# Side-chain swaps in an antibody Fv against a DUF3194 protein

The target was a DUF3194 domain-containing protein from Candidatus Thorarchaeota.

Target (residues unprefixed): MREMNPILSIGLPELSEEVIEQLTEECEAQVSKFILKKIPEKSIDTLFVSCTLELQDSQLDLDVQLEITQLFDTGHSLEDLLQEATNFGVEWLENQLTEMKNK

Starting Fv (heavy chain H: and light chain L:, each numbered sequentially): VH: EVQLQESGPSLVKPSQTLSLTCSVTGVSVTRGYLNWIRKFPGNKFEYMGYISRVGWTYYNPSLKSRISFTRDTSKNQFYLKLNSVTTEDTATYYCAIRRRFIWGAGTTVTVSS VL: DVVMTQSPVSLPVSLGDQASISCRSSQSLLHSNGNNYLHWFLQKPGQSPKLLIYKASRRASGVPDRFSGSGSGTDFTFKISRVEAEDLGVYFCFQSLGARITFGGGTKLEIK

In silico complex, binder last:
Amino acid sequence: MREMNPILSIGLPELSEEVIEQLTEECEAQVSKFILKKIPEKSIDTLFVSCTLELQDSQLDLDVQLEITQLFDTGHSLEDLLQEATNFGVEWLENQLTEMKNK
Amino acid sequence: EVQLQESGPSLVKPSQTLSLTCSVTGVSVTRGYLNWIRKFPGNKFEYMGYISRVGWTYYNPSLKSRISFTRDTSKNQFYLKLNSVTTEDTATYYCAIRRRFIWGAGTTVTVSS
Amino acid sequence: DVVMTQSPVSLPVSLGDQASISCRSSQSLLHSNGNNYLHWFLQKPGQSPKLLIYKASRRASGVPDRFSGSGSGTDFTFKISRVEAEDLGVYFCFQSLGARITFGGGTKLEIK
């Protein structure tokens, strides 16, 4: 199944490079915590989360990269978890941008 | 300005433990993925692993039994410990911030009797 | 384990020539998000690595437009349209598709 590369189309607040970097680093942490709550931590072999955010044509282009592998089967669908984690990350970021705009 | 500086011994004897320090300025050591990478003689790079913002560590399987990373937020330092070294561990060691492609200048470690 | 194979190992050129370097991976570097996680950097003697091209074709900040990258999946090409003396050094490809980064063996760009 193909993981989507979400494009954020909400109205943009003024964003510096430093703010973008802080947002994406926090987004990575939030997504990592989300995953750690959903499957047994002891089963995890690899947990990798990378979020980047680039301005393209006055829209934010969010790039989400995830890898999860397990040492043993826990009955969880990793494919479903990856999709849920991606959706969570996008939603979290959209909420942050909305809060910044409303200030 | 973000800067990384590696420090530690330049000479280590076989079977000993190699300990290196990465001193980070301009950004918190808890921010982003911090990495160790080494370059062997002959221009061969090897990725050693990372520590994530949330403290999750990844180690290259070739090193997993001998390697550990830690960090100290009060000193803003990131550490490498590599046990049971051999002459094949002779390399230049770099710490790096992966997402921003920021590397230290590197520190050369020779493993020799 | 994603093996990265660079060619040539050494690339002698005259100033002003085009240079072309190949990088091949043992597995596809095209992520389901549509990006190729293949990157190029330069290391000059005694210096830290300098990123040139990321995600196959995007120039890093401050990198001159004579540097370009192309390709997708398993086959990638790095080009310098007109080699200048400051371009000499060793060029590396690397992949960052997942947790483990792997590197090409390097290509030394040198003047004939």

All structures and outcomes were computed rather than measured, with each swap judged by its predicted interface.

## Round 1

In CDR-L3, L:p.Leu97Phe and L:p.Ala99Thr together gave a large predicted loss. L:Leu97 had hydrogen-bonded through its backbone to Gln65, and L:Ala99 through its backbone to Glu67 while resting against Phe48. The variant could not be placed reliably on the target. Bulkier side chains may have disturbed this close backbone approach, but neither swap could be blamed individually.

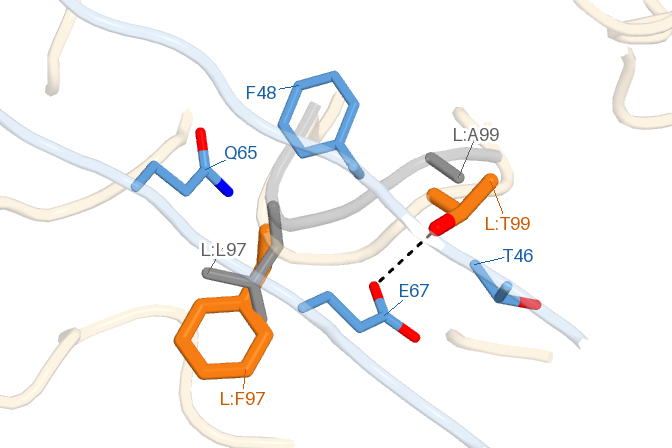
L:p.Leu97Phe and L:p.Ala99Thr near Phe48, Gln65 and Glu67, with old side chains gray, new ones orange and target residues blue. Only one of the repeated predictions is pictured each time, with dashes for its possible hydrogen bonds; some don't hold up in repeat predictions, and the text doesn't count them.

## Round 2

A predicted loss followed H:p.Trp56Tyr in CDR-H2 and L:p.Ala60Ser in CDR-L2. H:Trp56 had covered Leu36, Glu41, Ile44 and Leu47. Tyrosine kept Ile44 and Leu47 and added hydrogen bonds to the Ile44 and Asp45 backbones, but the H:Lys64 salt bridge to Asp45 disappeared. L:60 made no lasting contact in either form, so the smaller ring was the likelier cause.

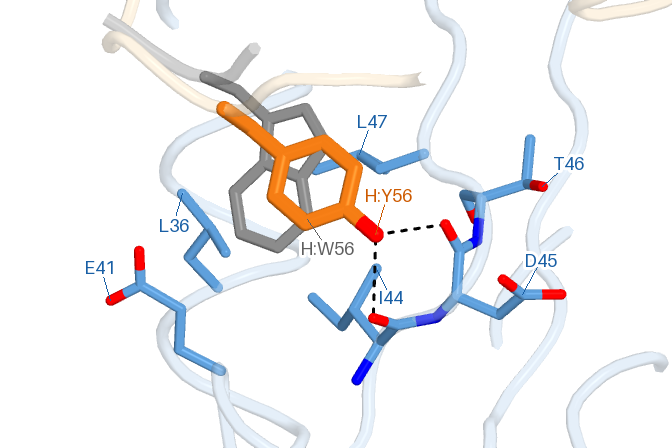
H:p.Trp56Tyr beside Leu36, Glu41, Ile44 and Leu47.

## Round 3

H:p.Val54Gly in CDR-H2 left the prediction essentially unchanged. Valine had lain against Ala29, Ser32 and Lys33 on a target helix, and glycine gave up that contact. The packing seemed dispensable, and the parent was retained.

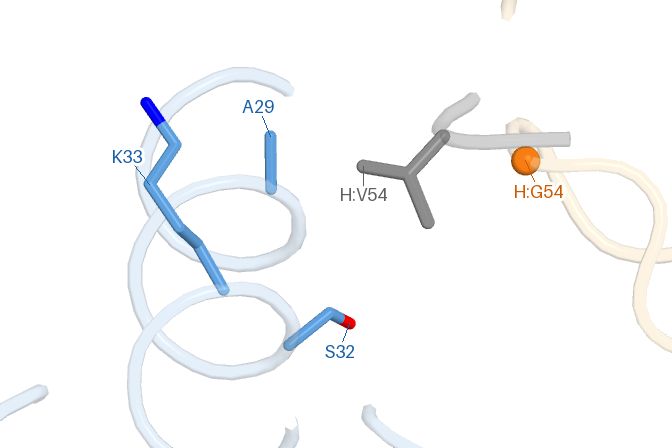
H:p.Val54Gly opposite Ala29, Ser32 and Lys33.

## Round 4

Combining H:p.Arg31Pro in CDR-H1 with H:p.Arg98Tyr in CDR-H3 produced a large predicted loss. H:Arg31 had formed salt bridges with Glu18, Glu21 and Glu25, and H:Arg98 had leaned on Phe48. No dependable binding geometry emerged. Removing positive charge beside an acidic helix was a plausible cause, as was proline's constraint on the loop.

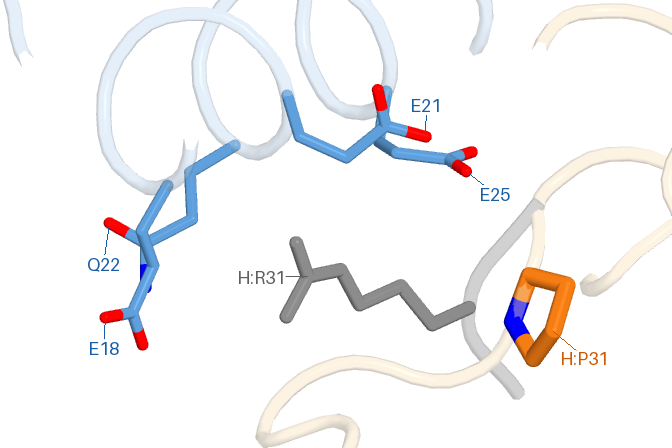
H:p.Arg31Pro facing Glu18, Glu21 and Glu25.

## Round 5

L:p.Ser96Thr in CDR-L3 brought a predicted loss. The backbone hydrogen bond to Gln65 survived, while H:Val54 slipped off Ser32, a contact that had looked expendable in round 3. The contacts did not explain the result.

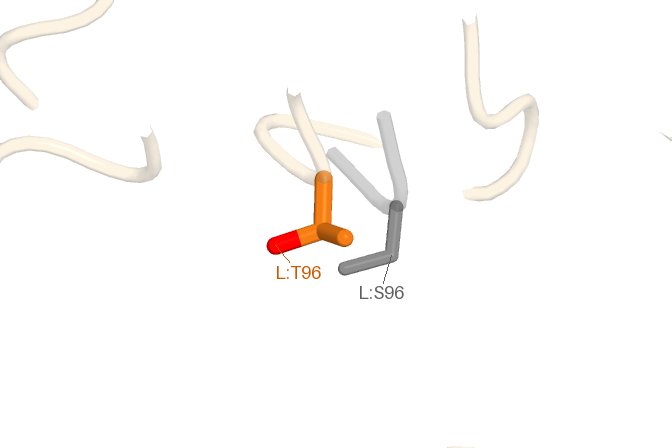
Close-up of L:p.Ser96Thr, with no target residue near enough to be drawn.

## Round 6

With L:p.Ser96Thr and L:p.Ala99Glu together, the predicted loss was large. The parent's backbone bonds to Gln65 and Glu67 and its packing on Phe48 gave way to an uncertain placement. Threonine alone had cost less, so glutamate probably added to the damage, perhaps by bringing bulk and negative charge close to Glu67.

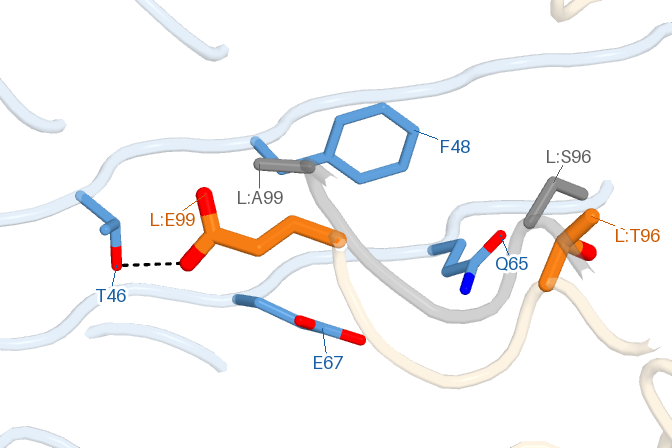
L:p.Ser96Thr and L:p.Ala99Glu with Phe48, Gln65 and Glu67.

## Round 7

The CDR-H3 swaps H:p.Arg98Leu and H:p.Arg100Lys led to a large predicted loss. H:Arg98 had touched Phe48 and H:Arg100 had paired with Glu21, but the new complex was too uncertain to read. Lysine preserved a charge that leucine removed, which made H:98 the stronger suspect without isolating it.

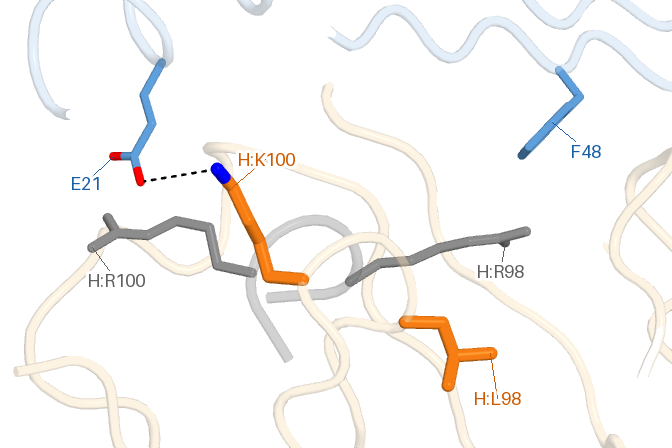
H:p.Arg98Leu and H:p.Arg100Lys near Phe48 and Glu21.

## Round 8

H:p.Tyr33Arg in CDR-H1 came out as a predicted loss. Tyrosine had packed against Phe48 and Val49 and hydrogen-bonded to the Val49 backbone. Arginine kept that bond and the Phe48 contact, and traded the Val49 packing for a salt bridge to Glu28. An aromatic ring apparently suited this hydrophobic stretch of strand better than an added charge.

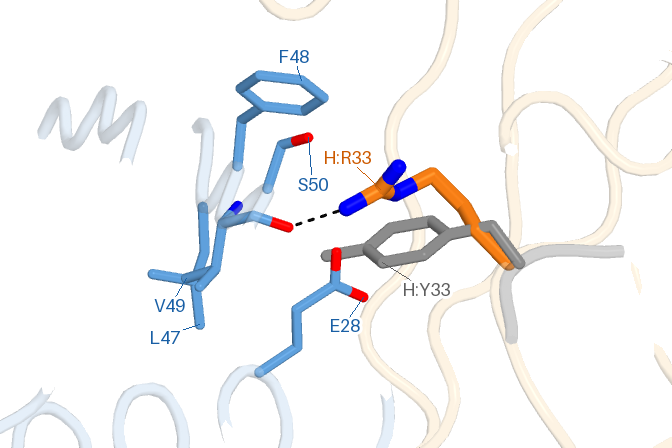
H:p.Tyr33Arg among Glu28, Phe48 and Val49.

## Round 9

A large predicted loss came from H:p.Arg98Phe together with L:p.Tyr37Ser in CDR-L1. H:Arg98 had met Phe48, while L:Tyr37 had hydrogen-bonded to Asp63 and lain against Gln65. The variant's position on the target was unresolved. Serine was probably too short to replace tyrosine, though H:Arg98 had now been removed in several large losses, always alongside another swap.

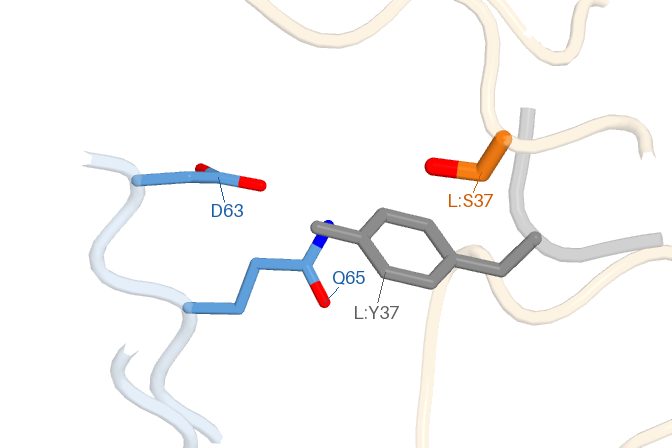
L:p.Tyr37Ser next to Asp63 and Gln65.

## Round 10

For L:p.Gly98Asn in CDR-L3, the result was a predicted loss. Glycine had only grazed Phe48, Gln65 and Glu67. Asparagine merely brushed Gln65 and Glu67, and neighbouring L:Ala99 lost its packing on Phe48. The loop may have needed glycine's small size or backbone freedom.

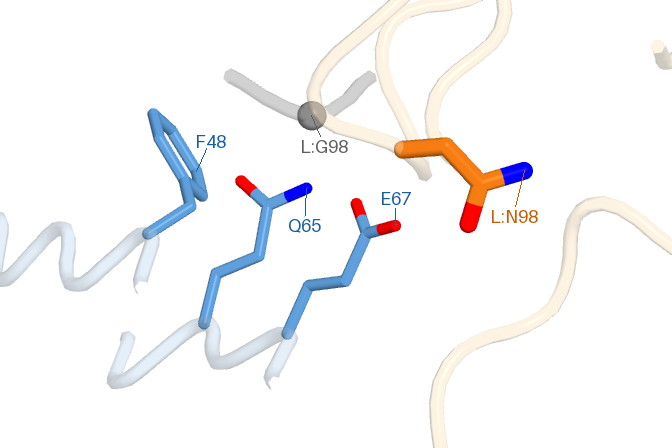
L:p.Gly98Asn near Phe48, Gln65 and Glu67.

## Round 11

H:p.Tyr50Asn in CDR-H2 and H:p.Arg99Asp in CDR-H3 yielded a predicted loss. H:Tyr50 had bonded to the Leu47 backbone and covered Phe48, which asparagine scarcely reached. H:Arg99 had bridged helix and strand, pairing with Glu28, lying along Glu25 and hydrogen-bonding to Thr24 and the Cys51 backbone. Aspartate only skimmed Thr52 and put negative charge near glutamates. Either swap could have been responsible.

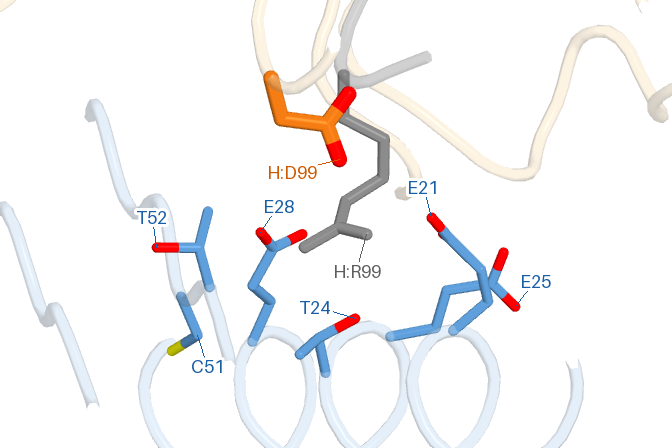
H:p.Arg99Asp with Thr24, Glu25, Glu28, Cys51 and Thr52.

## Round 12

H:p.Arg53Leu in CDR-H2 gave a predicted gain and became the parent. Arginine had paired with Glu26 and touched Ala29. Leucine instead lay against Glu25 and Glu28, and H:Arg99 gained packing on Glu21 and Thr24. Glutamate's methylene groups offer a nonpolar surface, and a snug fit there may have been worth more than the salt bridge.

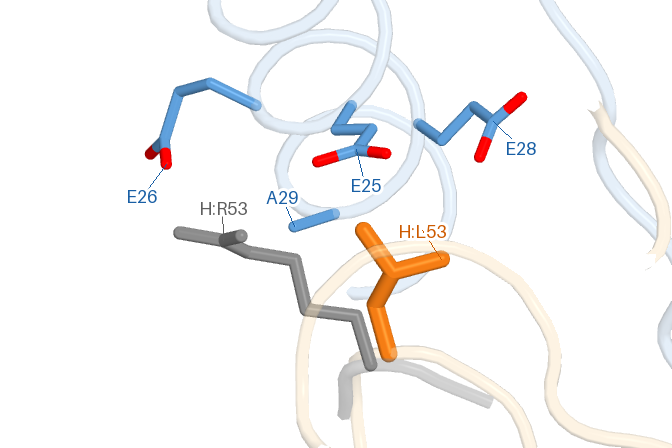
H:p.Arg53Leu against Glu25, Glu26, Glu28 and Ala29.

## Round 13

A predicted loss accompanied L:p.Gly98Gln. Like asparagine, glutamine made only glancing contact with Gln65 and Glu67 and gave up glycine's faint touch on Phe48. Elsewhere, H:Leu53 reached Ala29 and L:Arg58 paired with Asp61, but H:Trp56 left Leu36. Both amides had now fared worse than glycine, suggesting a poor place for added bulk.

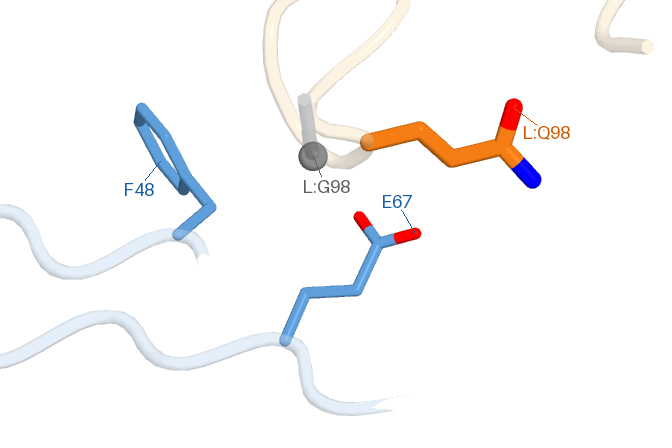
L:p.Gly98Gln near Phe48 and Glu67.

## Round 14

Together, H:p.Ser52Asn and H:p.Val54Ile in CDR-H2 delivered a predicted gain, and both were carried forward. Serine had made no lasting contact, and asparagine just brushed Ser32. Isoleucine covered Ala29, Ser32 and Lys33 as valine had, while H:Leu53 gained Ala29 and lost Glu25. The loop may have settled better on the helix, but these small shifts did not show which swap mattered.

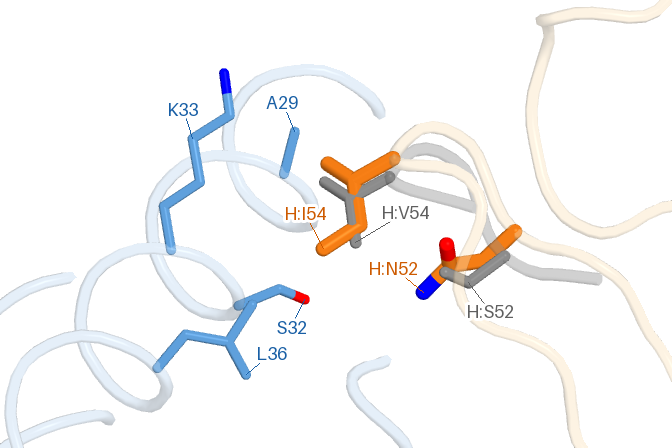
H:p.Ser52Asn and H:p.Val54Ile beside Ala29, Ser32, Lys33 and Leu36.

## Round 15

H:p.Arg100Lys with L:p.Gly34Glu in CDR-L1 made no appreciable predicted difference, so the parent stayed. Lysine remained against Glu21 without arginine's salt bridge, and L:34 had no stable contact before or after. This apparent tolerance for lysine pointed further toward H:p.Arg98Leu as the trouble in round 7, although the parent had since changed.

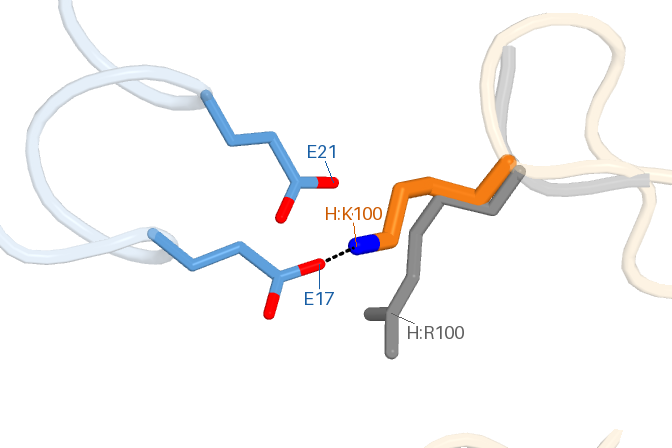
H:p.Arg100Lys near Glu17 and Glu21.

## Round 16

On its own, H:p.Arg99Gly caused a predicted loss. In this parent, arginine had lain along Glu21, formed salt bridges with Glu25 and Glu28, and hydrogen-bonded to Thr24 and the Cys51 backbone. Glycine kept none of this, and H:Leu53 regaining Glu25 did not compensate. As with aspartate, the result suggested that the site favored a long, positive side chain.

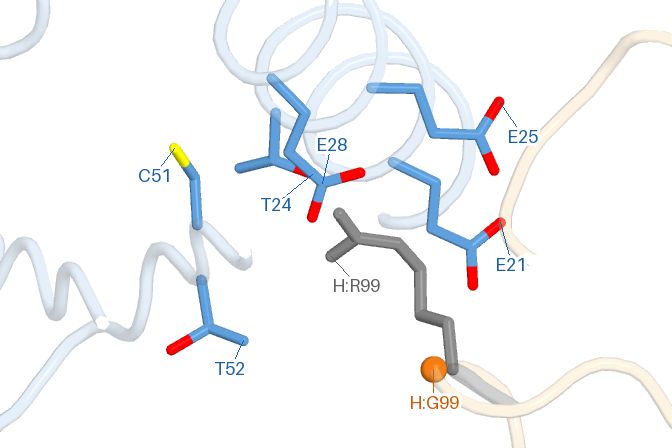
H:p.Arg99Gly facing Glu21, Thr24, Glu25, Glu28 and Cys51.

## Round 17

Pairing H:p.Arg99Lys with L:p.His31Tyr in CDR-L1 produced a predicted gain, and both swaps were kept. Lysine preserved the bonds to Thr24, Glu28 and the Cys51 backbone, released Glu21 and Glu25, and added packing on Thr52. L:His31 had by then only grazed Val64 and Gln65, whereas tyrosine rested on Gln65 and hydrogen-bonded to the Leu66 backbone. Tyrosine's longer reach may have helped while lysine held the essential contacts, but neither was tried alone.

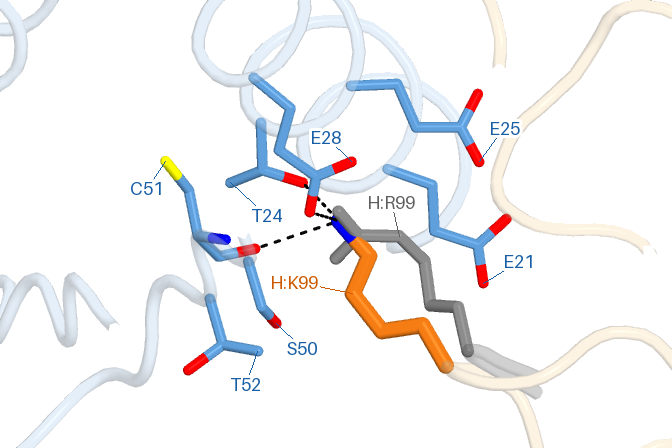
H:p.Arg99Lys among Thr24, Glu25, Glu28, Cys51 and Thr52.

## The resulting design

The best design carried H:p.Ser52Asn, H:p.Arg53Leu, H:p.Val54Ile, H:p.Arg99Lys and L:p.His31Tyr. It showed a large predicted gain over the start, with a confidently modelled interface.

Final Fv: VH: EVQLQESGPSLVKPSQTLSLTCSVTGVSVTRGYLNWIRKFPGNKFEYMGYINLIGWTYYNPSLKSRISFTRDTSKNQFYLKLNSVTTEDTATYYCAIRKRFIWGAGTTVTVSS VL: DVVMTQSPVSLPVSLGDQASISCRSSQSLLYSNGNNYLHWFLQKPGQSPKLLIYKASRRASGVPDRFSGSGSGTDFTFKISRVEAEDLGVYFCFQSLGARITFGGGTKLEIK

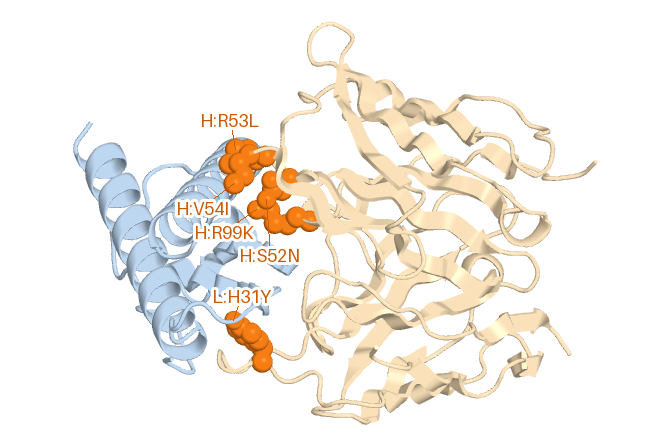
The whole final complex, with the target pale blue, the binder pale orange and side chains that differ from the start as orange spheres.

## What the predictions favored

Along the acidic helix, the predictions favored a long, positive side chain at H:99, reaching Thr24, Glu28 and the Cys51 backbone. H:Arg31 and H:Arg100 also paired with glutamates there, though lysine seemed acceptable at H:100. Charge was not preferred everywhere: leucine beat arginine at H:53, and H:54 tolerated glycine, with isoleucine gaining only in company with H:Asn52.

Around Leu36, Ile44 and Leu47 to Val49, the preferred designs kept the aromatic H:Tyr33, H:Tyr50 and H:Trp56, with only H:Tyr33 tested alone. H:Arg98 on Phe48 looked worth keeping, since every variant lacking it suffered a large predicted loss, albeit with a second swap present.

On the strand from Asp63 to Glu67, the favored light chain offered tyrosines at L:31 and L:37, hydrogen bonds from L:Asn33 and L:Asn35, and an unchanged CDR-L3 bonding through its backbone. The untested H:Lys64, L:Lys55 and L:Arg58 paired with Asp45, Asp63 and Glu54, respectively. The predictions argued against enlarging residues from L:96 to L:99, stripping the charge and reach from H:99, or trading aromatic packing at H:33 for a salt bridge.